Substitutions in an antibody Fv modelled against a DUF4258 domain-containing protein

Target sequence: MVTIRLTRHAEEKLERLKAIGITREKIIDTLSRRKKIREGQKGRKIIHAPLAENLIMRVVYEEIGDEILVITVYPARKERYE

Starting Fv: VH: QVQLQESGPGLVAPSQSLSITCTVSGFSLDEYEVNWVRQPPGKGLEWLGMITGTGSAYYNSALKSRLSISKDNSKSQVFLKMNSLHTDDTARYYCARTSALTMDYWGQGTTLTVSS VL: DIVLTQSPASLSASVGETVTITCRASGNLNGILAWYQQKQGKSPQLLVYYTNQLADGVPSRFSGSGSGTQYSLKINSLQPEDFGSYYCQHDYSYSITFGGGTKLEIK

Here is the predicted structure of the unmutated complex.
Amino acid sequence: MVTIRLTRHAEEKLERLKAIGITREKIIDTLSRRKKIREGQKGRKIIHAPLAENLIMRVVYEEIGDEILVITVYPARKERYE
Amino acid sequence: QVQLQESGPGLVAPSQSLSITCTVSGFSLDEYEVNWVRQPPGKGLEWLGMITGTGSAYYNSALKSRLSISKDNSKSQVFLKMNSLHTDDTARYYCARTSALTMDYWGQGTTLTVSS
Amino acid sequence: DIVLTQSPASLSASVGETVTITCRASGNLNGILAWYQQKQGKSPQLLVYYTNQLADGVPSRFSGSGSGTQYSLKINSLQPEDFGSYYCQHDYSYSITFGGGTKLEIK
């Protein structure tokens, strides 16, 4: 069983990110599938998911035991990461 | 605490090259994109280029032939190189982090003067 | 490339006034427009992103609006700390562009 939790920072931004299609549901669905994983420094990991025709969602997270902690989430230009 | 800090040579002669370093803390360069922006004295902001979390670099088309942006993730540093300097390149040079398609954290900037 | 045109280029106003700064684009921005404040001698600071979302710590007297090619930053009840320069910005494909800036001065 994987528990997914957001930091207070990520939670606070979530309401403002709804307008561009970033929701709690989308973050959880993306992490449950974990299809593209990029490893950041200090044990942080990065996953991309499609967001819109020209946008991706980047999710920065850590794995802590059997828990996933979402550090931050934001949109980025798809073309820059292909 | 997210921080960015630029360091550069201060004064450079025309036709020489500029090298400026942006040292970051509080985030990983794999996690975010970093931009270079300059501002000539009394003038507006001009975007120079950026480097993505994956290491791809993109440049202002008007300056592309003179610019190179690279990074060293292990040192938390981003590098700007600009060749063939002119006096018009005199400006304050900033690095800034991208989040949500915007620059949410900026360095204090470093001044470059191009003069004989 | 997208061109951003700010107006006015400069503006004088008194403390307590309400002002509006505009940013016009040469193409549709799809709401991806940010505003920055730069006080004299300081680095720019993010005020507004995605047209109308206030950055953390930004007072509610600031508001952004617009769509398509027309965007505005409104400052209600100007305070002494609001004087400085304001820039709009768009993130597009392989580049980022800024407007020419608006200098807001005390009358």

The site on the target includes helical residues Lys13, Arg16, Ala19, Ile20 and Glu79 to Tyr81, and strand residues Leu55 and Tyr74 to Arg77. Binder residues are always marked heavy or light, and all others are the target's. Numbering is sequential along each chain, not by an antibody scheme. Nothing here is measured in a lab: every structure and every effect is computed.

Trial 1 makes heavy p.Thr52Tyr in CDR-H2, where the threonine packs against Tyr81. With this substitution, the binder is predicted to bind less avidly, and the starting design stays the current lead. No reliable pose emerges. A tyrosine ring may be too large for the space beside Tyr81.

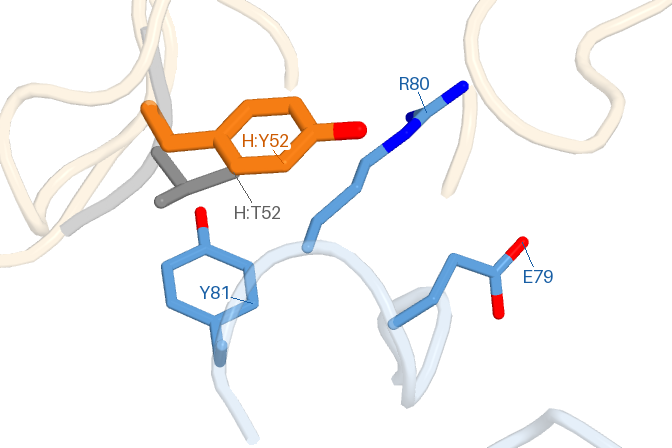
Heavy p.Thr52Tyr near Glu79, Arg80 and Tyr81, with the old side chain gray, the new one orange and target residues blue. Only one of the repeated predictions is pictured each time, with dashes for its possible hydrogen bonds; only those that persist from model to model count as bonds in the text.

Trial 2 makes light p.Gly31Asn at a CDR-L1 position with no persistent target contact. Where it is made, predicted affinity climbs, and the variant becomes the current lead. The asparagine has no persistent contact either, so contacts do not explain the gain. Replacing a flexible glycine might steady the loop.

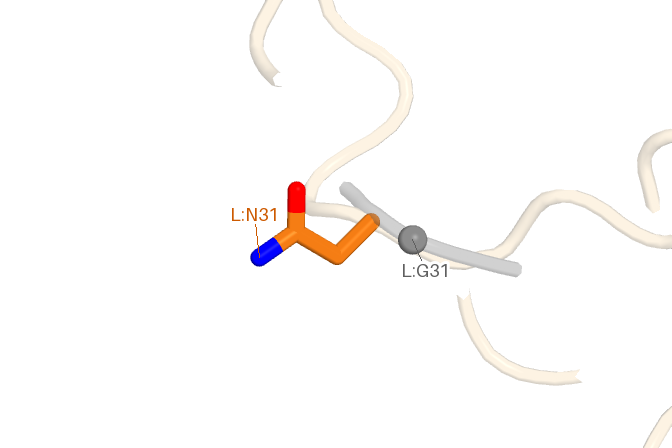
Light p.Gly31Asn, with no target residue near enough to draw.

Trial 3 combines heavy p.Asp30Glu, heavy p.Met50His and light p.Ser93Thr. The aspartate has a backbone hydrogen bond with Arg58, the serine has one with Arg80, and the methionine packs on Arg80. The computed verdict is destabilizing for binding, and the set is dropped. Heavy Glu30 only grazes Ile46 and Arg58. Heavy His50 still meets Arg80, and light Thr93 keeps its bond while adding contact with Glu79. The lost Arg58 bond may matter, but no substitution is isolated.

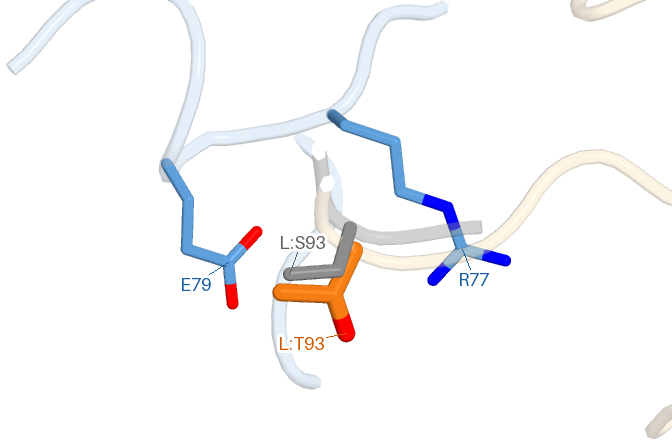
Light p.Ser93Thr near Arg77 and Glu79.

Trial 4 makes light p.Asn52Ser at a CDR-L2 position that stays off the target. Carrying it, the binder is expected to attach about as firmly, so the current lead stands. The serine also stays clear, which probably explains the indifference.

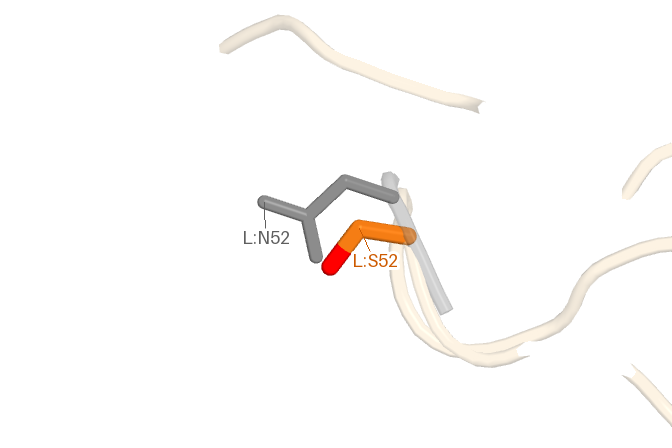
Light p.Asn52Ser, with no target residue within drawing range.

Trial 5 combines heavy p.Tyr58Ser, heavy p.Ala100Pro and light p.Tyr50Glu. The old residues pack on Arg80, on Pro75, and on Ala19 and Ile20, respectively. Once these are introduced, the modelled interaction weakens greatly, and they are discarded. The complex has no dependable pose. Losing two aromatic surfaces while constraining CDR-H3 with proline could disturb three parts of the interface at once.

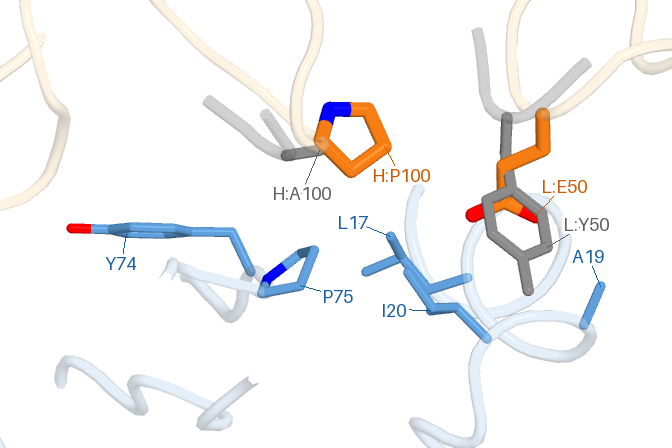
Heavy p.Ala100Pro and light p.Tyr50Glu near Leu17, Ala19, Ile20, Tyr74 and Pro75.

Trial 6 combines heavy p.Glu33Tyr, heavy p.Ser99Arg and light p.Ala55Thr. The glutamate forms a salt bridge with Arg80 and both hydrogen-bonds to and packs on Tyr81. The serine brushes Tyr74, and the alanine has no regular contact. Swapped into the current lead, the set impairs predicted binding and is not kept. The Fv docks differently: heavy Tyr33 meets Glu62 and Ile64, heavy Arg99 pairs with Glu67, and light Thr55 remains clear. Removing an acid and adding a base probably suits the positively charged original site poorly.

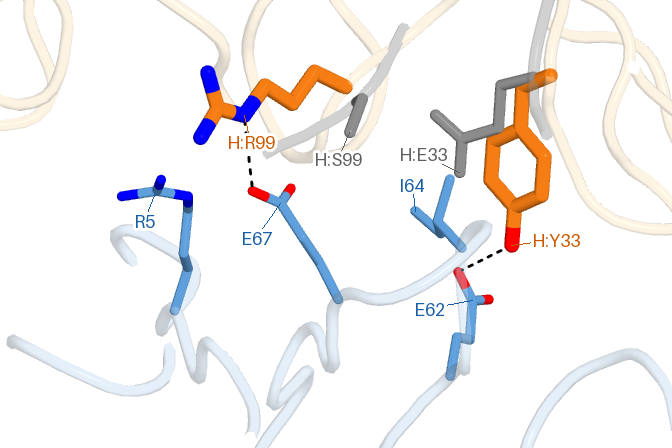
Heavy p.Glu33Tyr and p.Ser99Arg near Arg5, Glu62, Ile64 and Glu67, with the old binder laid onto the new pose.

Trial 7 combines heavy p.Glu31Asp, heavy p.Tyr32Ser and light p.Asp56Tyr. The glutamate pairs with Arg44, packs on Val60 and has a backbone bond with Tyr74. The tyrosine rests on Tyr74, and the aspartate pairs with Arg16. With these, the binder is expected to bind much as before, and the current lead is unchanged. Heavy Asp31 keeps Arg44 and Val60 and adds Thr72, while light Tyr56 packs on Arg16. Heavy Ser32 hardly reaches Tyr74, and heavy Ala100 leaves Pro75. New contacts, including heavy Asp30 with Gln41 and heavy Gly53 with Tyr81, may offset the losses.

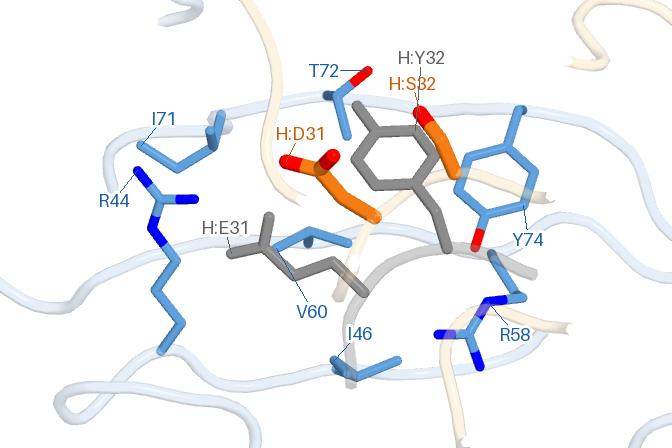
Heavy p.Glu31Asp and p.Tyr32Ser near Arg44, Val60, Thr72 and Tyr74.

Trial 8 combines heavy p.Glu31Asp, heavy p.Glu33Arg and light p.Asp56Glu. The old acids pair with Arg44, Arg80 and Arg16, respectively. Where these are made, computed affinity falls steeply, and the variant is set aside. No trustworthy pose is found. Two substitutions keep their charge, and one of those is tolerated in trial 7, so the likeliest cause is heavy Arg33 facing the like charge of Arg80.

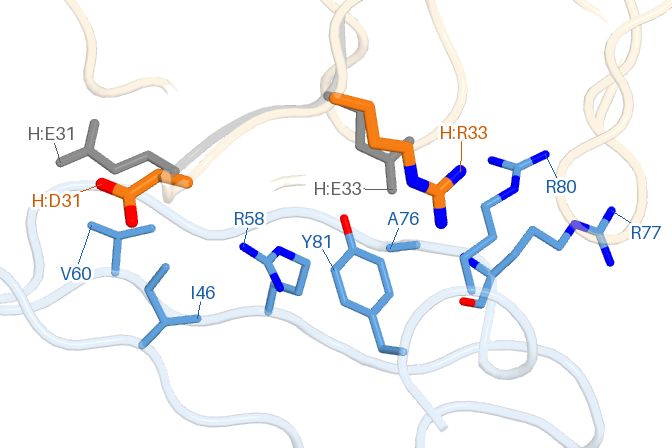
Heavy p.Glu31Asp and p.Glu33Arg near Arg58, Val60, Arg77, Arg80 and Tyr81, with the variant laid onto the earlier pose.

Trial 9 combines heavy p.Gly53Glu, heavy p.Ser99Thr and light p.Ile32Thr. The glycine and serine lightly touch Tyr81 and Tyr74, respectively, and the isoleucine packs on Leu55. The predicted verdict is strongly destabilizing, and none is retained. The pose is unresolved. Crowding near Tyr81 and a poorer hydrophobic partner for Leu55 are both plausible, but cannot be separated.

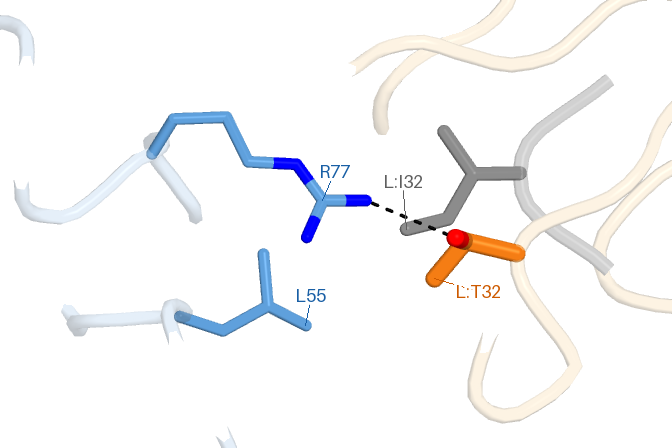
Light p.Ile32Thr near Leu55 and Arg77.

Trial 10 makes light p.Tyr92Trp in CDR-L3, where the tyrosine skims Arg77 and Arg80. Carrying it, the binder is predicted to attach with about equal firmness, and the current lead stays. Tryptophan skims the same pair, so the larger ring apparently finds nothing more to grip.

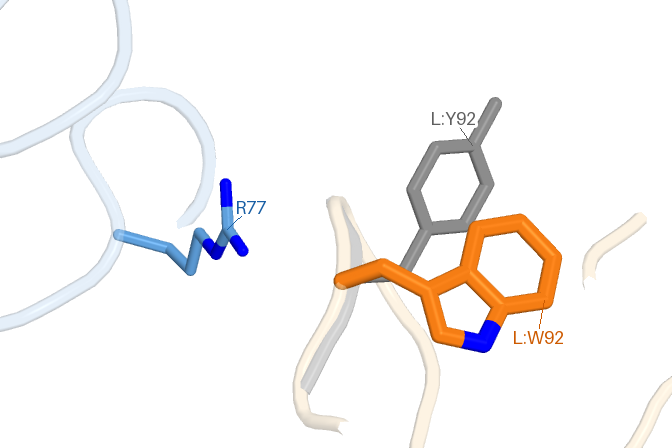
Light p.Tyr92Trp near Arg77.

Trial 11 makes light p.Ser93Ala, at a residue with a backbone hydrogen bond to Arg80. Once it is introduced, the modelled interaction persists essentially unaltered, and it is not adopted. Alanine keeps the bond, suggesting that the hydroxyl is dispensable. Light Asp91 loses its salt bridge with Arg77 at no evident cost.

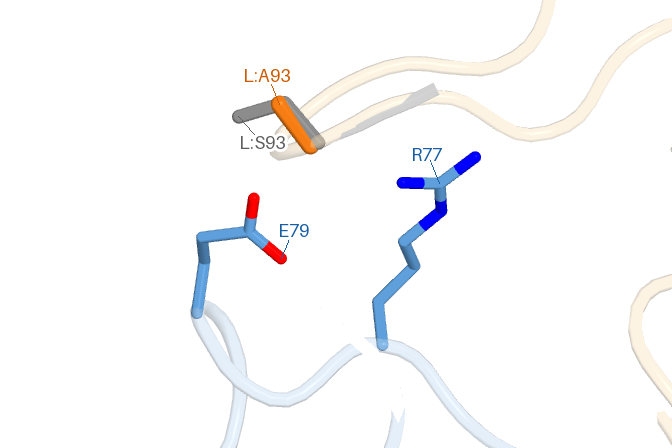
Light p.Ser93Ala near Arg77 and Glu79.

Trial 12 combines heavy p.Leu101Thr, light p.Leu54Trp and light p.Tyr92Gly. The heavy leucine packs on Leu55, Pro75 and Ala76, while the light leucine just reaches Arg16 and the tyrosine skims Arg77 and Arg80. Swapped in, the set impairs computed binding and is dropped. Light Trp54 and Gly92 gain backbone bonds with Arg16 and Arg80, and neighbouring CDR-L3 contacts rearrange. Heavy Thr101, however, only brushes Leu55 and Pro75. The new polar contacts may not repay the lost hydrophobic packing.

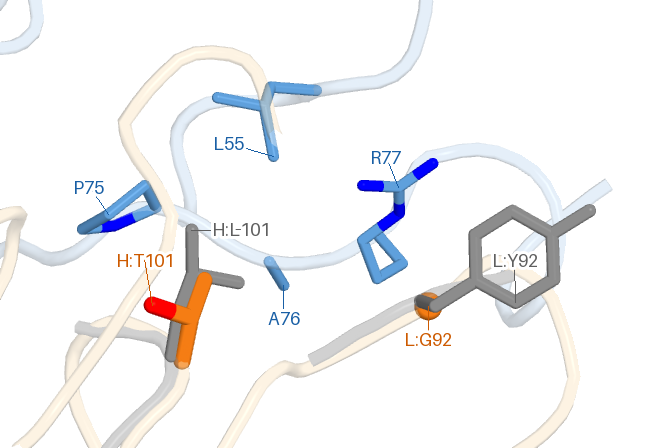
Heavy p.Leu101Thr and light p.Tyr92Gly near Leu55, Pro75, Ala76 and Arg77.

Trial 13 combines heavy p.Tyr58Phe, light p.Tyr50Glu and light p.Ser95Thr. The heavy tyrosine packs on Arg80, the light tyrosine covers Ala19 and Ile20, and the serine has a backbone bond with Arg80. With these, the binder is predicted to bind less avidly, and the current lead holds. Heavy Phe58 and light Thr95 preserve their contacts, but light Glu50 scarcely meets Ile20, and light Ile32 leaves Leu55. Together with trial 5, this suggests that a carboxylate fits this nonpolar patch poorly.

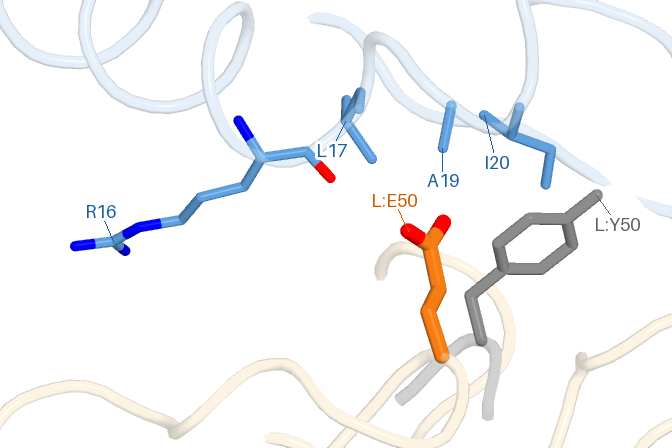
Light p.Tyr50Glu near Arg16, Leu17, Ala19 and Ile20.

Trial 14 combines heavy p.Asp30Thr, light p.Thr51Ala and light p.Asn52Ser. Only the aspartate has a steady contact, its backbone bond with Arg58. Where these are made, predicted affinity slips, and they are not carried forward. The bond survives and both light positions stay clear, so contacts leave the loss unexplained. Light p.Asn52Ser is neutral alone, which points toward the other two.

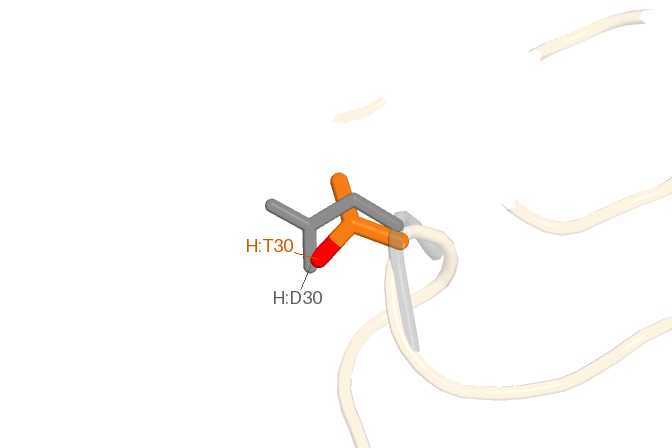
Heavy p.Asp30Thr, with no target residue close enough to show.

Trial 15 combines light p.Gln53Asp, p.Leu54Tyr and p.Asp91Tyr. The glutamine packs on Ala19 and the leucine grazes Arg16. The aspartate forms salt bridges with Arg77 and Arg80, plus a backbone bond with Arg77. The computed verdict is severely destabilizing, and the set is discarded. No convincing pose results. A bulky neutral ring replacing the acid that serves two arginines is a likely contributor.

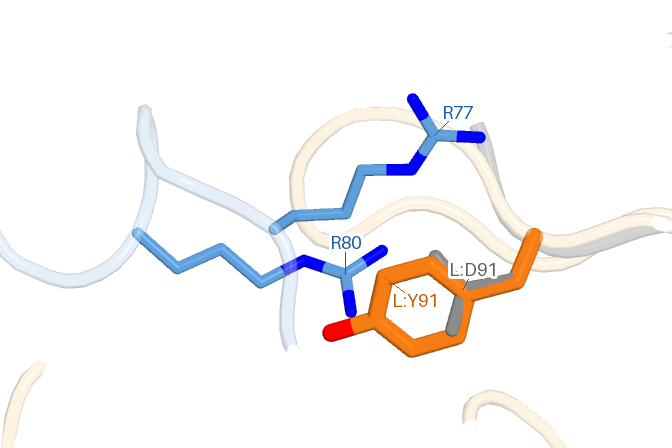
Light p.Asp91Tyr near Arg77 and Arg80, with the variant laid onto the earlier pose.

Trial 16 combines light p.Asn30Tyr, p.Tyr92Thr and p.Ser93Lys. The asparagine has no stable contact, the tyrosine skims Arg77 and Arg80, and the serine has its backbone bond with Arg80. Carrying these, the binder is expected to attach more firmly and becomes the current lead. Light Tyr30 packs on Glu53, light Thr92 gains a backbone bond with Arg80, and light Lys93 keeps its own while packing on Glu79. The wider footprint may help, though similar CDR-L3 contacts appear in trials 3 and 12 without a net gain.

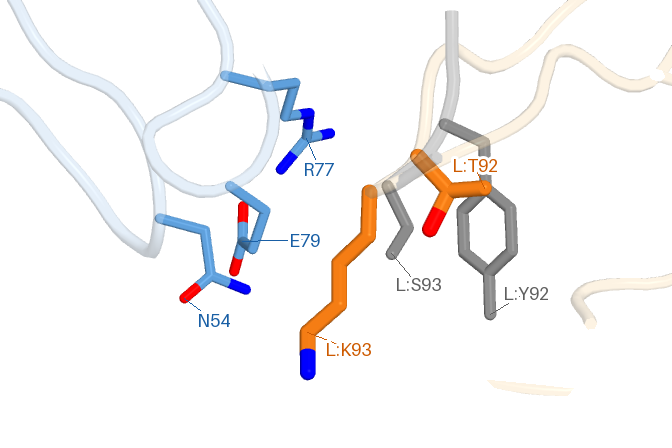
Light p.Ser93Lys and p.Tyr92Thr near Asn54, Arg77 and Glu79.

Trial 17 combines heavy p.Ser99Glu, light p.Tyr94Asp and light p.Ser95Pro. In the current lead, the heavy serine brushes Arg16, the tyrosine packs on Glu79, and the light serine brushes Arg80. Once these are introduced, the modelled interaction strengthens, and all three are kept. The pose shifts. Heavy Glu99 pairs with Lys13, and light Asp94 pairs with Arg77 and Arg80 despite lying near the like charge of Glu79. Light Pro95 has no lasting contact. Heavy Tyr58 gains a bond to the Glu79 backbone, heavy Leu101 reaches Arg77 and light Tyr30 reaches Ala52. Heavy Glu33 loses its Arg80 salt bridge, and heavy Thr52 and Thr54 leave Tyr81. Better charge matching plausibly outweighs these losses, though credit cannot be divided.

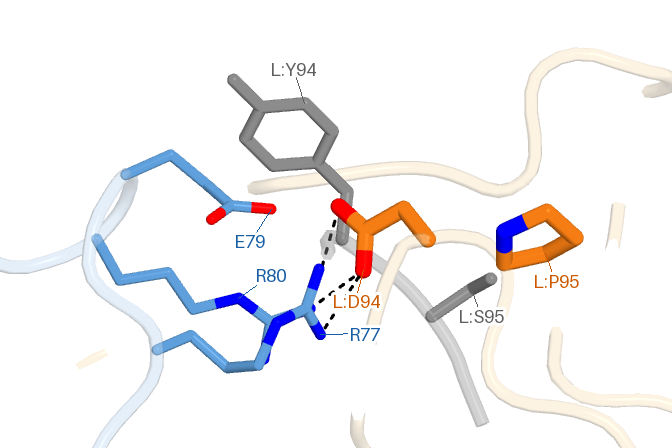
Light p.Tyr94Asp and p.Ser95Pro near Arg77, Glu79 and Arg80.

The best design overall carries the substitutions of trials 2, 16 and 17. It is predicted to bind far better than the start, with a confidently modelled interface.

Final Fv: VH: QVQLQESGPGLVAPSQSLSITCTVSGFSLDEYEVNWVRQPPGKGLEWLGMITGTGSAYYNSALKSRLSISKDNSKSQVFLKMNSLHTDDTARYYCARTEALTMDYWGQGTTLTVSS VL: DIVLTQSPASLSASVGETVTITCRASGNLYNILAWYQQKQGKSPQLLVYYTNQLADGVPSRFSGSGSGTQYSLKINSLQPEDFGSYYCQHDTKDPITFGGGTKLEIK

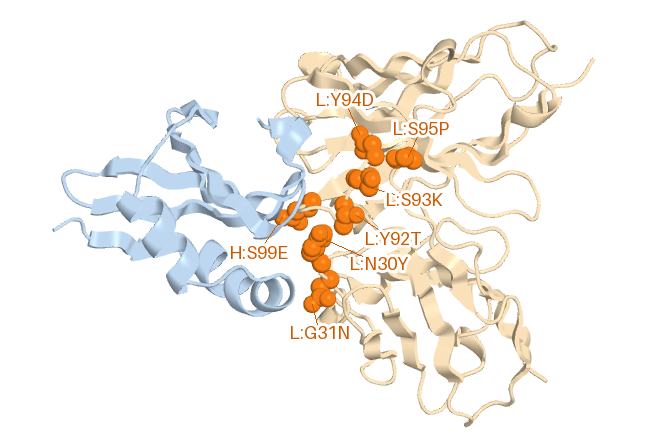
The final complex, with the target pale blue, the binder pale orange and side chains that differ from the start as orange spheres.

The predictions favor acids facing this target's basic residues: heavy Glu99 at Lys13, light Asp91 at Arg77, and light Asp94 at Arg77 and Arg80. Light Asp56 pairs with Arg16, though tyrosine there appears tolerable. Heavy Glu33, which ends up hydrogen-bonded to Tyr81, also seems worth keeping.

They favor hydrophobic or aromatic side chains alongside those charges: heavy Leu101 on Pro75 to Arg77, light Tyr50 on Leu17, Ile20 and Pro75, light Ile32 on Ile20, light Tyr30 on Ala52 and Leu55, and heavy Met50 and Tyr58 on Arg80. Light Asn31, the one gain shown in isolation, bonds to the Ala19 backbone in the final model.

They disfavor tyrosine at heavy 52 and, judging only from combined substitutions, arginine at heavy 33 or 99, tyrosine at heavy 33 or light 91, glutamate at light 50, and threonine in place of heavy Leu101 or light Ile32.